Student: A proline in a loop of the target has tryptophan, tyrosine, glutamine and aspartate from an antibody Fv gathered around it. The target is a HicB-like antitoxin domain-containing protein from Bacillota.

Target sequence: MKKDCYVYPAIFTYEDDGISVEFPDLPGCLTCADTTEEAIKMAKEALGLHLYGIEEENETLPVASNIRDLSLEKNQIPILIDIEF

Starting Fv: VH: QVQLQESGPGLVKPSQTLSLTCSFSGFSLSTSRVGVGWIRQPSGKGLEWLAHIWSQNYKFYNPSLKSRLTISKDTSKNQVSLKITSVTAADTAVYFCAHLGDSRYSFTYWGQGTLVTVSS VL: DIQMTQSTSSLSASVGDRVTITCRASQSINKLLNWYQQKPGKAVKLLIYKASRLQSGVPSRFSGSGSGTDYTLTISSLQQEDFATYFCQQFFYSRLTFGQGTKLEIK

This is the structural model for those sequences.
């Protein structure tokens, strides 16, 4: 990574059996947890590993979506996730 | 209706490059949040993930095989290709391609598979 | 690299039985676990995704559960068409491994 800090929006989906986390700009970057606090922690880990994988391929990182432009269902909440390398 | 079909050479000699093509219908890699993956299965054995590629061209490879694998897509032809260099008898398997759904993070629809044998 | 272990390679049961197939990950995978059914001559079929979510078109007698490292697939009342090999698969952070499979045989 050439940059110190990365920020991407995540979509948290609240369901009967827990919380699913996905990144609209990073297909395949997802995790699950039972609480919002755990989900944030796991989202940071997932984001870090996913961006590392993109760097190994020498691909350009996607431009982060504007959180206000996300299409959300009733049971979804957008949360900005940041990581530093 | 999602359908995938694998095509490959059937027989490949050791040290050569194995080239596989997945042709699909019922979805497109020109739209976001879908992908295609490759999985193989040696006779009588389990499944081994090889690689997958997303519609945004992000690629992920099995780390134990990464130096030998190349995945690519041709969006206009609805095709995804996999190349495996320097094959040995250990690469003899049935090769599957499968639709990869982002929201489910799973191989949702699979092809029937194509047998590739590596033999002198 | 995350290893997925299905400790039982073959399991025999009768129609109507409750069957449980287990899968263990070498580390926590945060419910990023799928179950697949493979029958000879048929395309592999997704049954369960995200540990417990039933794929569309899969009969409700199939269910999944688990968290952390330990996961199960349950068939509540075994039917003749359920005779197959079942694989678990983890999808932790875009790196994937499958269990070795559990063959379910009808007595």
């Amino acid at each position: 990574m050439k940059k110190d800090c990365y920020v991407y929006p995540a979509i948290f989906t609240y369901e009967d059996d827990g919380i699913s986390v996905e990144f609209p700009d990073l297909p395949g970057c997802l995790t699950c947890a039972d609480t919002t606090e755990e989900a944030i922690k796991m989202a940071k880990e997932a984001l870090g590993l996913h961006l590392y994988g993109i760097e190994e391929e020498n691909e350009t990182l996607p431009v982060a979506s504007n959180i206000r432009d996300l299409s959300l269902e009733k049971n979804q909440i957008p949360i900005l996730i940041d990581i530093e390398f | 209706q999602v359908q995938l079909q694998e095509s490959g050479p059937g027989l490949v000699k050791p040290s050569q490059t194995l080239s596989l093509t997945c042709s699909f219908s019922g979805f497109s890699l020109s739209t976001s949040r879908v992908g295609v993956g490759w999985i193989r299965q040696p006779s009588g054995k389990g499944l081994e993930w090889l690689a997958h590629i997303w519609s945004q061209n992000y690629k992920f490879y099995n780390p134990s095989l990464k130096s030998r694998l190349t995945i690519s897509k041709d969006t206009s032809k609805n095709q995804v290709s996999l190349k495996i260099t320097s094959v040995t008898a250990a690469d003899t398997a049935v090769y599957f391609c499968a639709h990869l759904g982002d929201s489910r993070y799973s191989f949702t629809y699979w092809g029937q598979g194509t047998l590739v044998t590596v033999s002198s | 690299d995350i290893q997925m272990t299905q400790s039982t390679s073959s399991l025999s049961a009768s129609v109507g039985d409750r069957v449980t197939i287990t899968c263990r990950a070498s580390q926590s995978i945060n419910k990023l676990l799928n179950w697949y059914q493979q029958k000879p001559g048929k395309a592999v079929k997704l049954l369960i995704y995200k540990a417990s979510r039933l794929q569309s078109g899969v009969p409700s007698r199939f269910s999944g559960s688990g968290s952390g490292t330990d996961y199960t697939l349950t068939i509540s009342s075994l039917q003749q068409e359920d005779f197959a090999t079942y694989f678990c698969q983890q999808f932790f952070y875009s790196r994937l491994t499958f269990g070795q499979g559990t063959k379910l045989e009808i007595k």

How should I read this site?

Tutor: That proline is target P27. The heavy chain (HC) covers its loop, while the light chain (LC) meets the target strand L30 to C32, and both reach a neighboring helix. Numbering is sequential along each chain. All structures and outcomes here come from computation, with nothing measured at the bench. Each variant is compared with the template, the best design so far.

Student: What does HC Y105M do?

Tutor: The tyrosine, in CDR-H3, rests against target G28 and L30. Predicted affinity rises with methionine, which enters the template. It touches the same two residues, so the aromatic ring seems unnecessary.

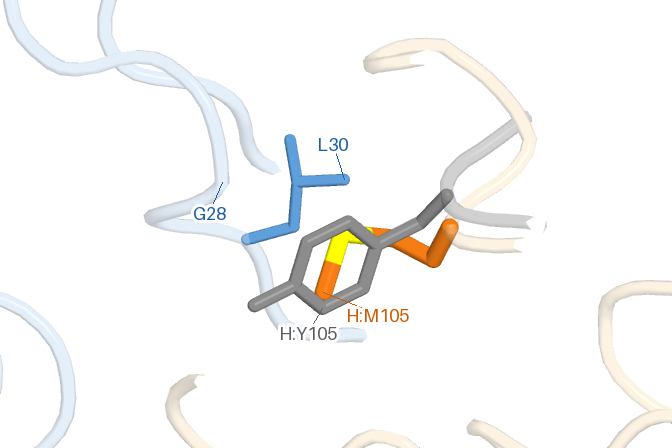
HC Y105M beside target G28 and L30, with the old side chain gray, the new one orange and target residues blue. Each close-up shows one of several predicted models, with close polar atoms joined by dashes; some don't hold up in repeat predictions, and the text doesn't count them.

Student: And removing that side chain with HC M105G?

Tutor: Methionine lies against target G28 and L30. Predicted affinity is higher again, and glycine is kept. It only grazes L30, so contacts don't explain the gain; less bulk may let the loop settle more comfortably.

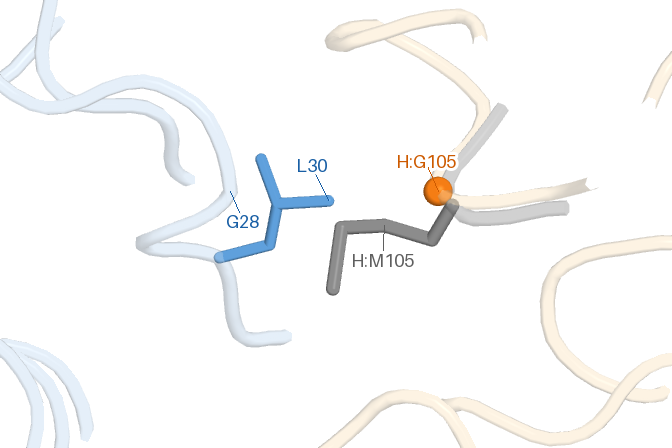
HC M105G with target G28 and L30.

Student: What about HC W54N with LC L32S/F91N?

Tutor: HC W54 covers target P27 and G28, LC L32 meets L30 and T31, and LC F91 meets G28 and L30. Predicted affinity falls steeply, and no reliable binding arrangement emerges. Three small polar replacements probably strip away too much nonpolar surface.

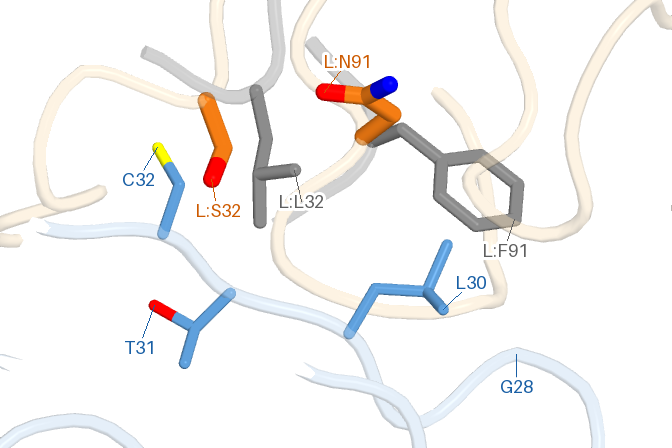
LC L32S/F91N near target G28, L30, T31 and C32.

Student: How does LC L32I/F92N fare?

Tutor: LC L32 sits on target L30 and T31, and LC F92 on L49 in the helix. This variant has lower predicted affinity. Isoleucine keeps both contacts and adds target C32, but asparagine finds no lasting partner, and HC D102 loses its hydrogen bond to the target G28 backbone. Lost hydrophobic contact may contribute, though neither substitution is isolated.

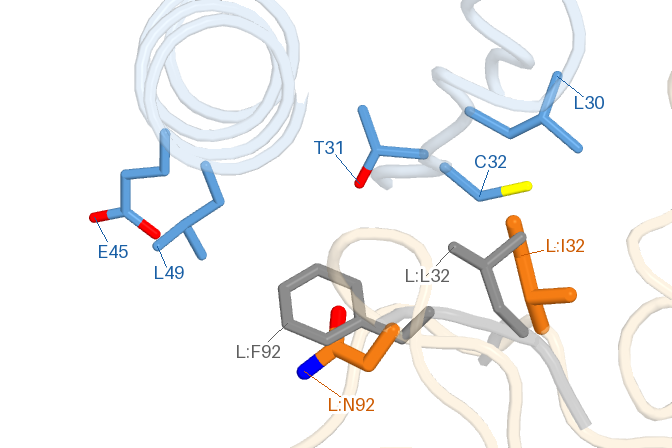
LC L32I/F92N with target L30, T31, C32, E45 and L49.

Student: What happens with HC Y58M/F60L/D102E?

Tutor: HC Y58 touches target P27, I54 and P62, and HC F60 touches H50. HC D102 meets P27 and bonds to the G28 backbone, close to the like-charged E22. Predicted affinity is much lower, with no dependable model of the complex. Although these substitutions look conservative, ring shape or carboxylate reach may matter here.

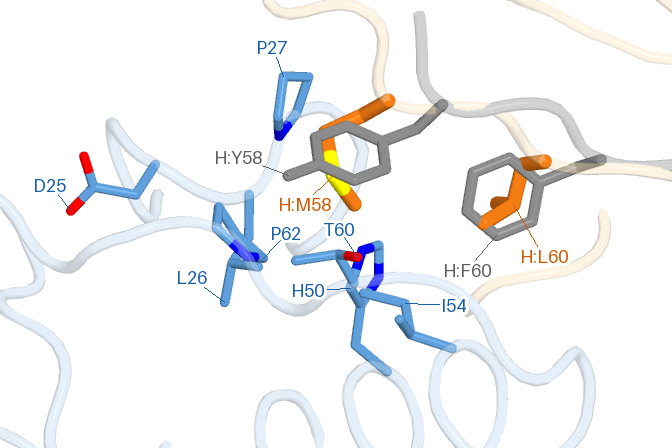
HC Y58M/F60L among target P27, H50, I54 and P62.

Student: And HC Q56K/G105S with LC F91A?

Tutor: HC Q56 leans on target P27, HC G105 brushes L30, and LC F91 covers G28 and L30. Predicted affinity falls. Lysine keeps P27 and adds a hydrogen bond to the target P24 backbone, while serine and alanine make only glancing contact. The new bond apparently cannot offset the other changes, perhaps the lost ring or renewed bulk at HC 105.

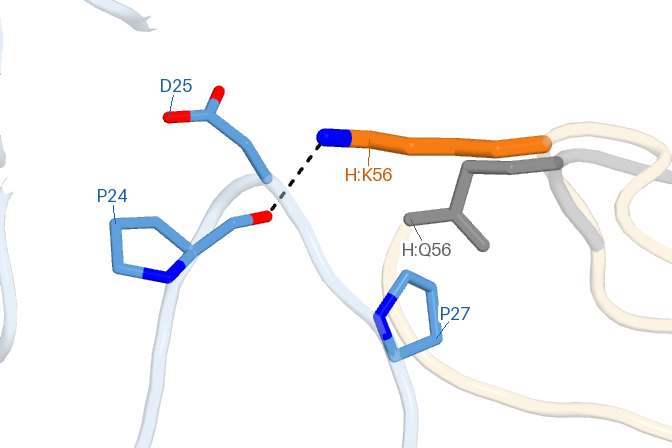
HC Q56K beside target P24, D25 and P27.

Student: What comes of HC R33F with LC K50I/F91Q?

Tutor: HC R33 forms a salt bridge with target E22 and touches P24. LC K50 hydrogen-bonds to target S20 and lies along C32, while LC F91 meets G28 and L30. Predicted affinity falls sharply, and the Fv cannot be placed with confidence. Removing two positive charges plausibly hurts against so acidic a surface.

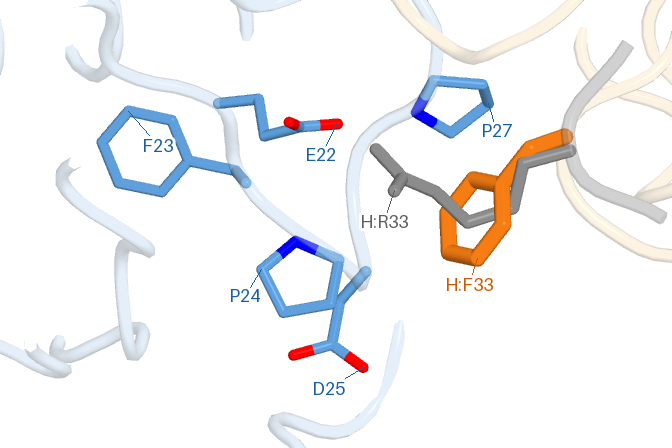
HC R33F near target E22, P24 and P27.

Student: How about HC R33L/W54Y with LC L32T?

Tutor: In that order, the old residues contact target E22 and P24, P27 and G28, and L30 and T31. Predicted affinity is far lower, leaving no trustworthy contacts to inspect. Leucine cannot form arginine's salt bridge, and the other replacements offer less nonpolar surface; any of these could be responsible.

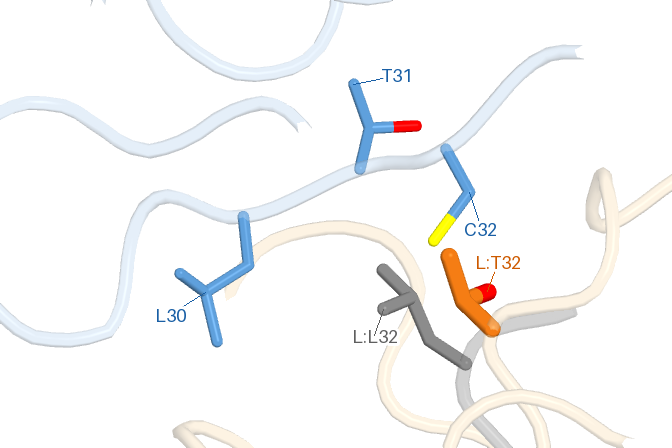
LC L32T against target L30, T31 and C32.

Student: What does HC Y58G do alone?

Tutor: This CDR-H2 tyrosine spans target P27, I54 and P62. Without it, predicted affinity falls a long way and the docking becomes uncertain. Its ring probably anchors the Fv between the proline loop and the helix, although glycine could also loosen CDR-H2.

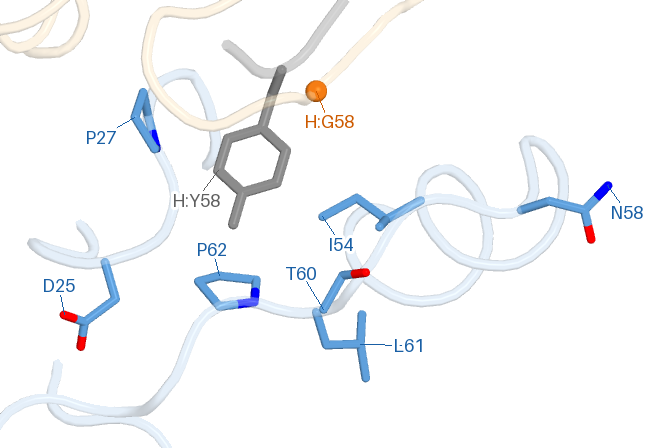
HC Y58G with target P27, I54, T60 and P62.

Student: And LC F91E?

Tutor: The phenylalanine lies over target G28 and L30. Glutamate makes predicted affinity much lower. It scarcely reaches L30, and CDR-H3 contacts shift: HC D102 loses its bond to target G28, HC S103 takes up P27 and G28, and HC R104 meets L30. A carboxylate is probably costly beside a nonpolar patch on an acidic target.

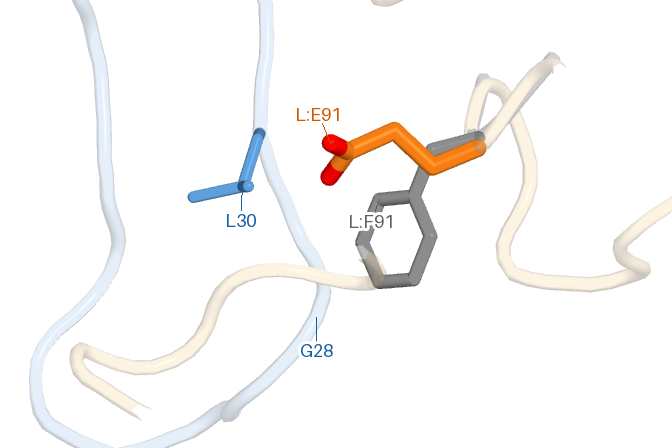
LC F91E beside target G28 and L30.

Student: What about LC K50P?

Tutor: The lysine, in CDR-L2, bonds to target S20 and rests on C32. Predicted affinity is far below the template's, and no convincing complex forms in the model. Proline cannot donate that hydrogen bond and may also distort the loop.

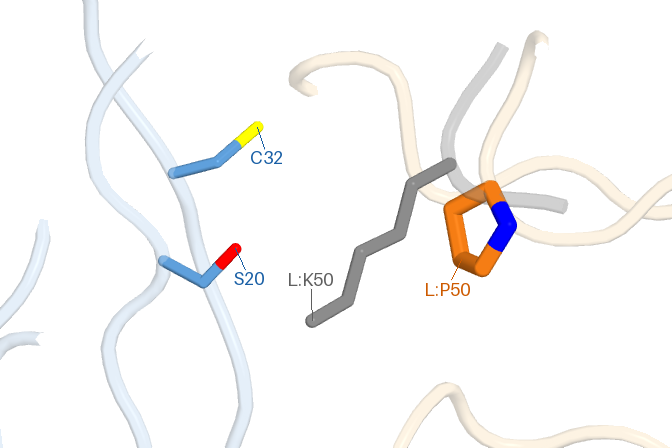
LC K50P with target S20 and C32.

Student: How does LC L32R/Y93T compare?

Tutor: LC L32 contacts target L30 and T31, and LC Y93 contacts L49. There is a large fall in predicted affinity, with the binding geometry unresolved. Arginine may be too long and polar for the leucine's space, and threonine may fall short of the helix.

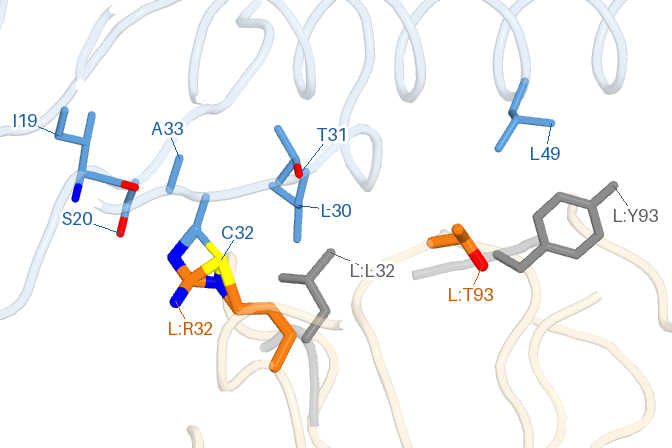
LC L32R/Y93T near target L30, T31 and L49.

Student: What follows from HC S30D with LC F92L?

Tutor: HC S30 has no stable target contact, and LC F92 touches target L49. Predicted affinity rises, so both substitutions join the template. Neither new residue holds a contact, but HC K66 gains a salt bridge to target E56, and LC Y93 now touches and hydrogen-bonds to E45. Any benefit seems indirect, and cannot be assigned to either substitution.

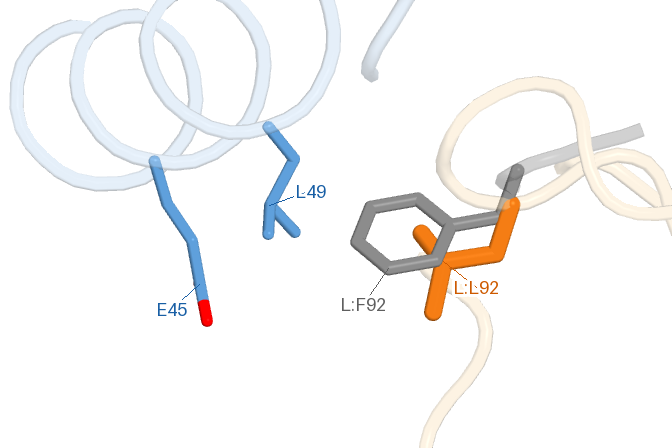
LC F92L beside target E45 and L49.

Student: And HC W54Y/D102E?

Tutor: HC W54 covers target P27 and G28; HC D102 touches P27 and bonds to the G28 backbone. Predicted affinity falls heavily. Tyrosine retains the tryptophan's partners, but glutamate loses both contacts while staying near target E22, to which HC S103 gains a hydrogen bond. The longer acid probably keeps the repulsion without the fit, though the smaller ring may cost something too.

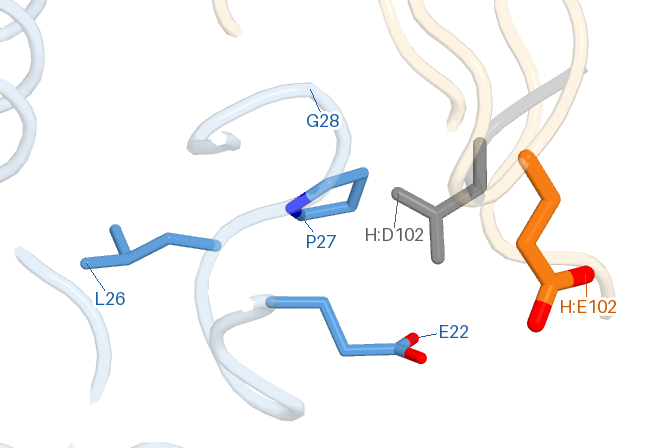
HC D102E with target E22, L26, P27 and G28.

Student: What does LC N30G/F91S/L92F do?

Tutor: LC N30 hydrogen-bonds to target T31, LC F91 covers G28 and L30, and LC L92 has no steady partner. Predicted affinity is much higher, and this becomes the template. Glycine makes a backbone-to-backbone hydrogen bond with target C32, and serine just skims G28. The restored LC F92 now nestles among target T31, M42, E45, A46 and L49. HC F60 moves from target H50 to I54 and E57, while HC K66 loses its E56 salt bridge and HC D102 is no longer close to E22. Smaller residues at LC 30 and 91 may let the ring seat deeper, but the credit belongs to the combination.

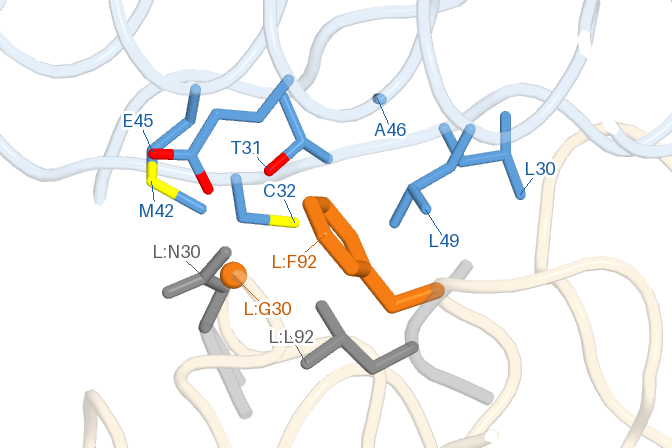
LC N30G/L92F with target T31, C32, M42, E45, A46 and L49.

Student: Which design is best overall?

Tutor: That one, with predicted affinity far higher than at the start. It carries HC S30D/Y105G and LC N30G/F91S.

Its sequence: VH: QVQLQESGPGLVKPSQTLSLTCSFSGFSLDTSRVGVGWIRQPSGKGLEWLAHIWSQNYKFYNPSLKSRLTISKDTSKNQVSLKITSVTAADTAVYFCAHLGDSRGSFTYWGQGTLVTVSS VL: DIQMTQSTSSLSASVGDRVTITCRASQSIGKLLNWYQQKPGKAVKLLIYKASRLQSGVPSRFSGSGSGTDYTLTISSLQQEDFATYFCQQSFYSRLTFGQGTKLEIK

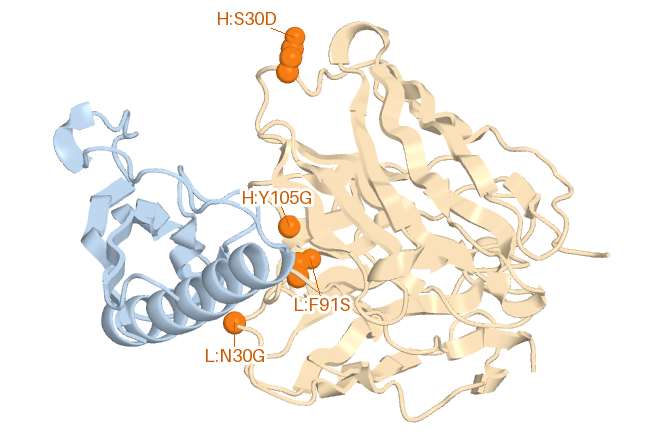
The whole complex, with the target pale blue, the binder pale orange and side chains that differ from the start as orange spheres.

Student: So what does this target want from a binder?

Tutor: The predictions favor aromatic cover around target P27 from HC Y58 and probably HC W54, with a short aspartate at HC 102 bonding to the G28 backbone. Along the target strand they favor lysine at LC 50 and, on evidence from combined substitutions, leucine at LC 32. Phenylalanine at LC 92 fits best between strand and helix when accompanied by glycine at LC 30 and serine at LC 91. Positive side chains complement the acidic rim: LC K31 pairs with target D34, LC R53 with E15 and D17, LC R95 with E56, and HC K66 with E57.

They disfavor bulk at HC 105, glycine at HC 58, glutamate at LC 91 and proline at LC 50. Replacing HC R33 with a hydrophobic residue or lengthening HC D102 also looks unfavorable, though each appears only alongside other substitutions.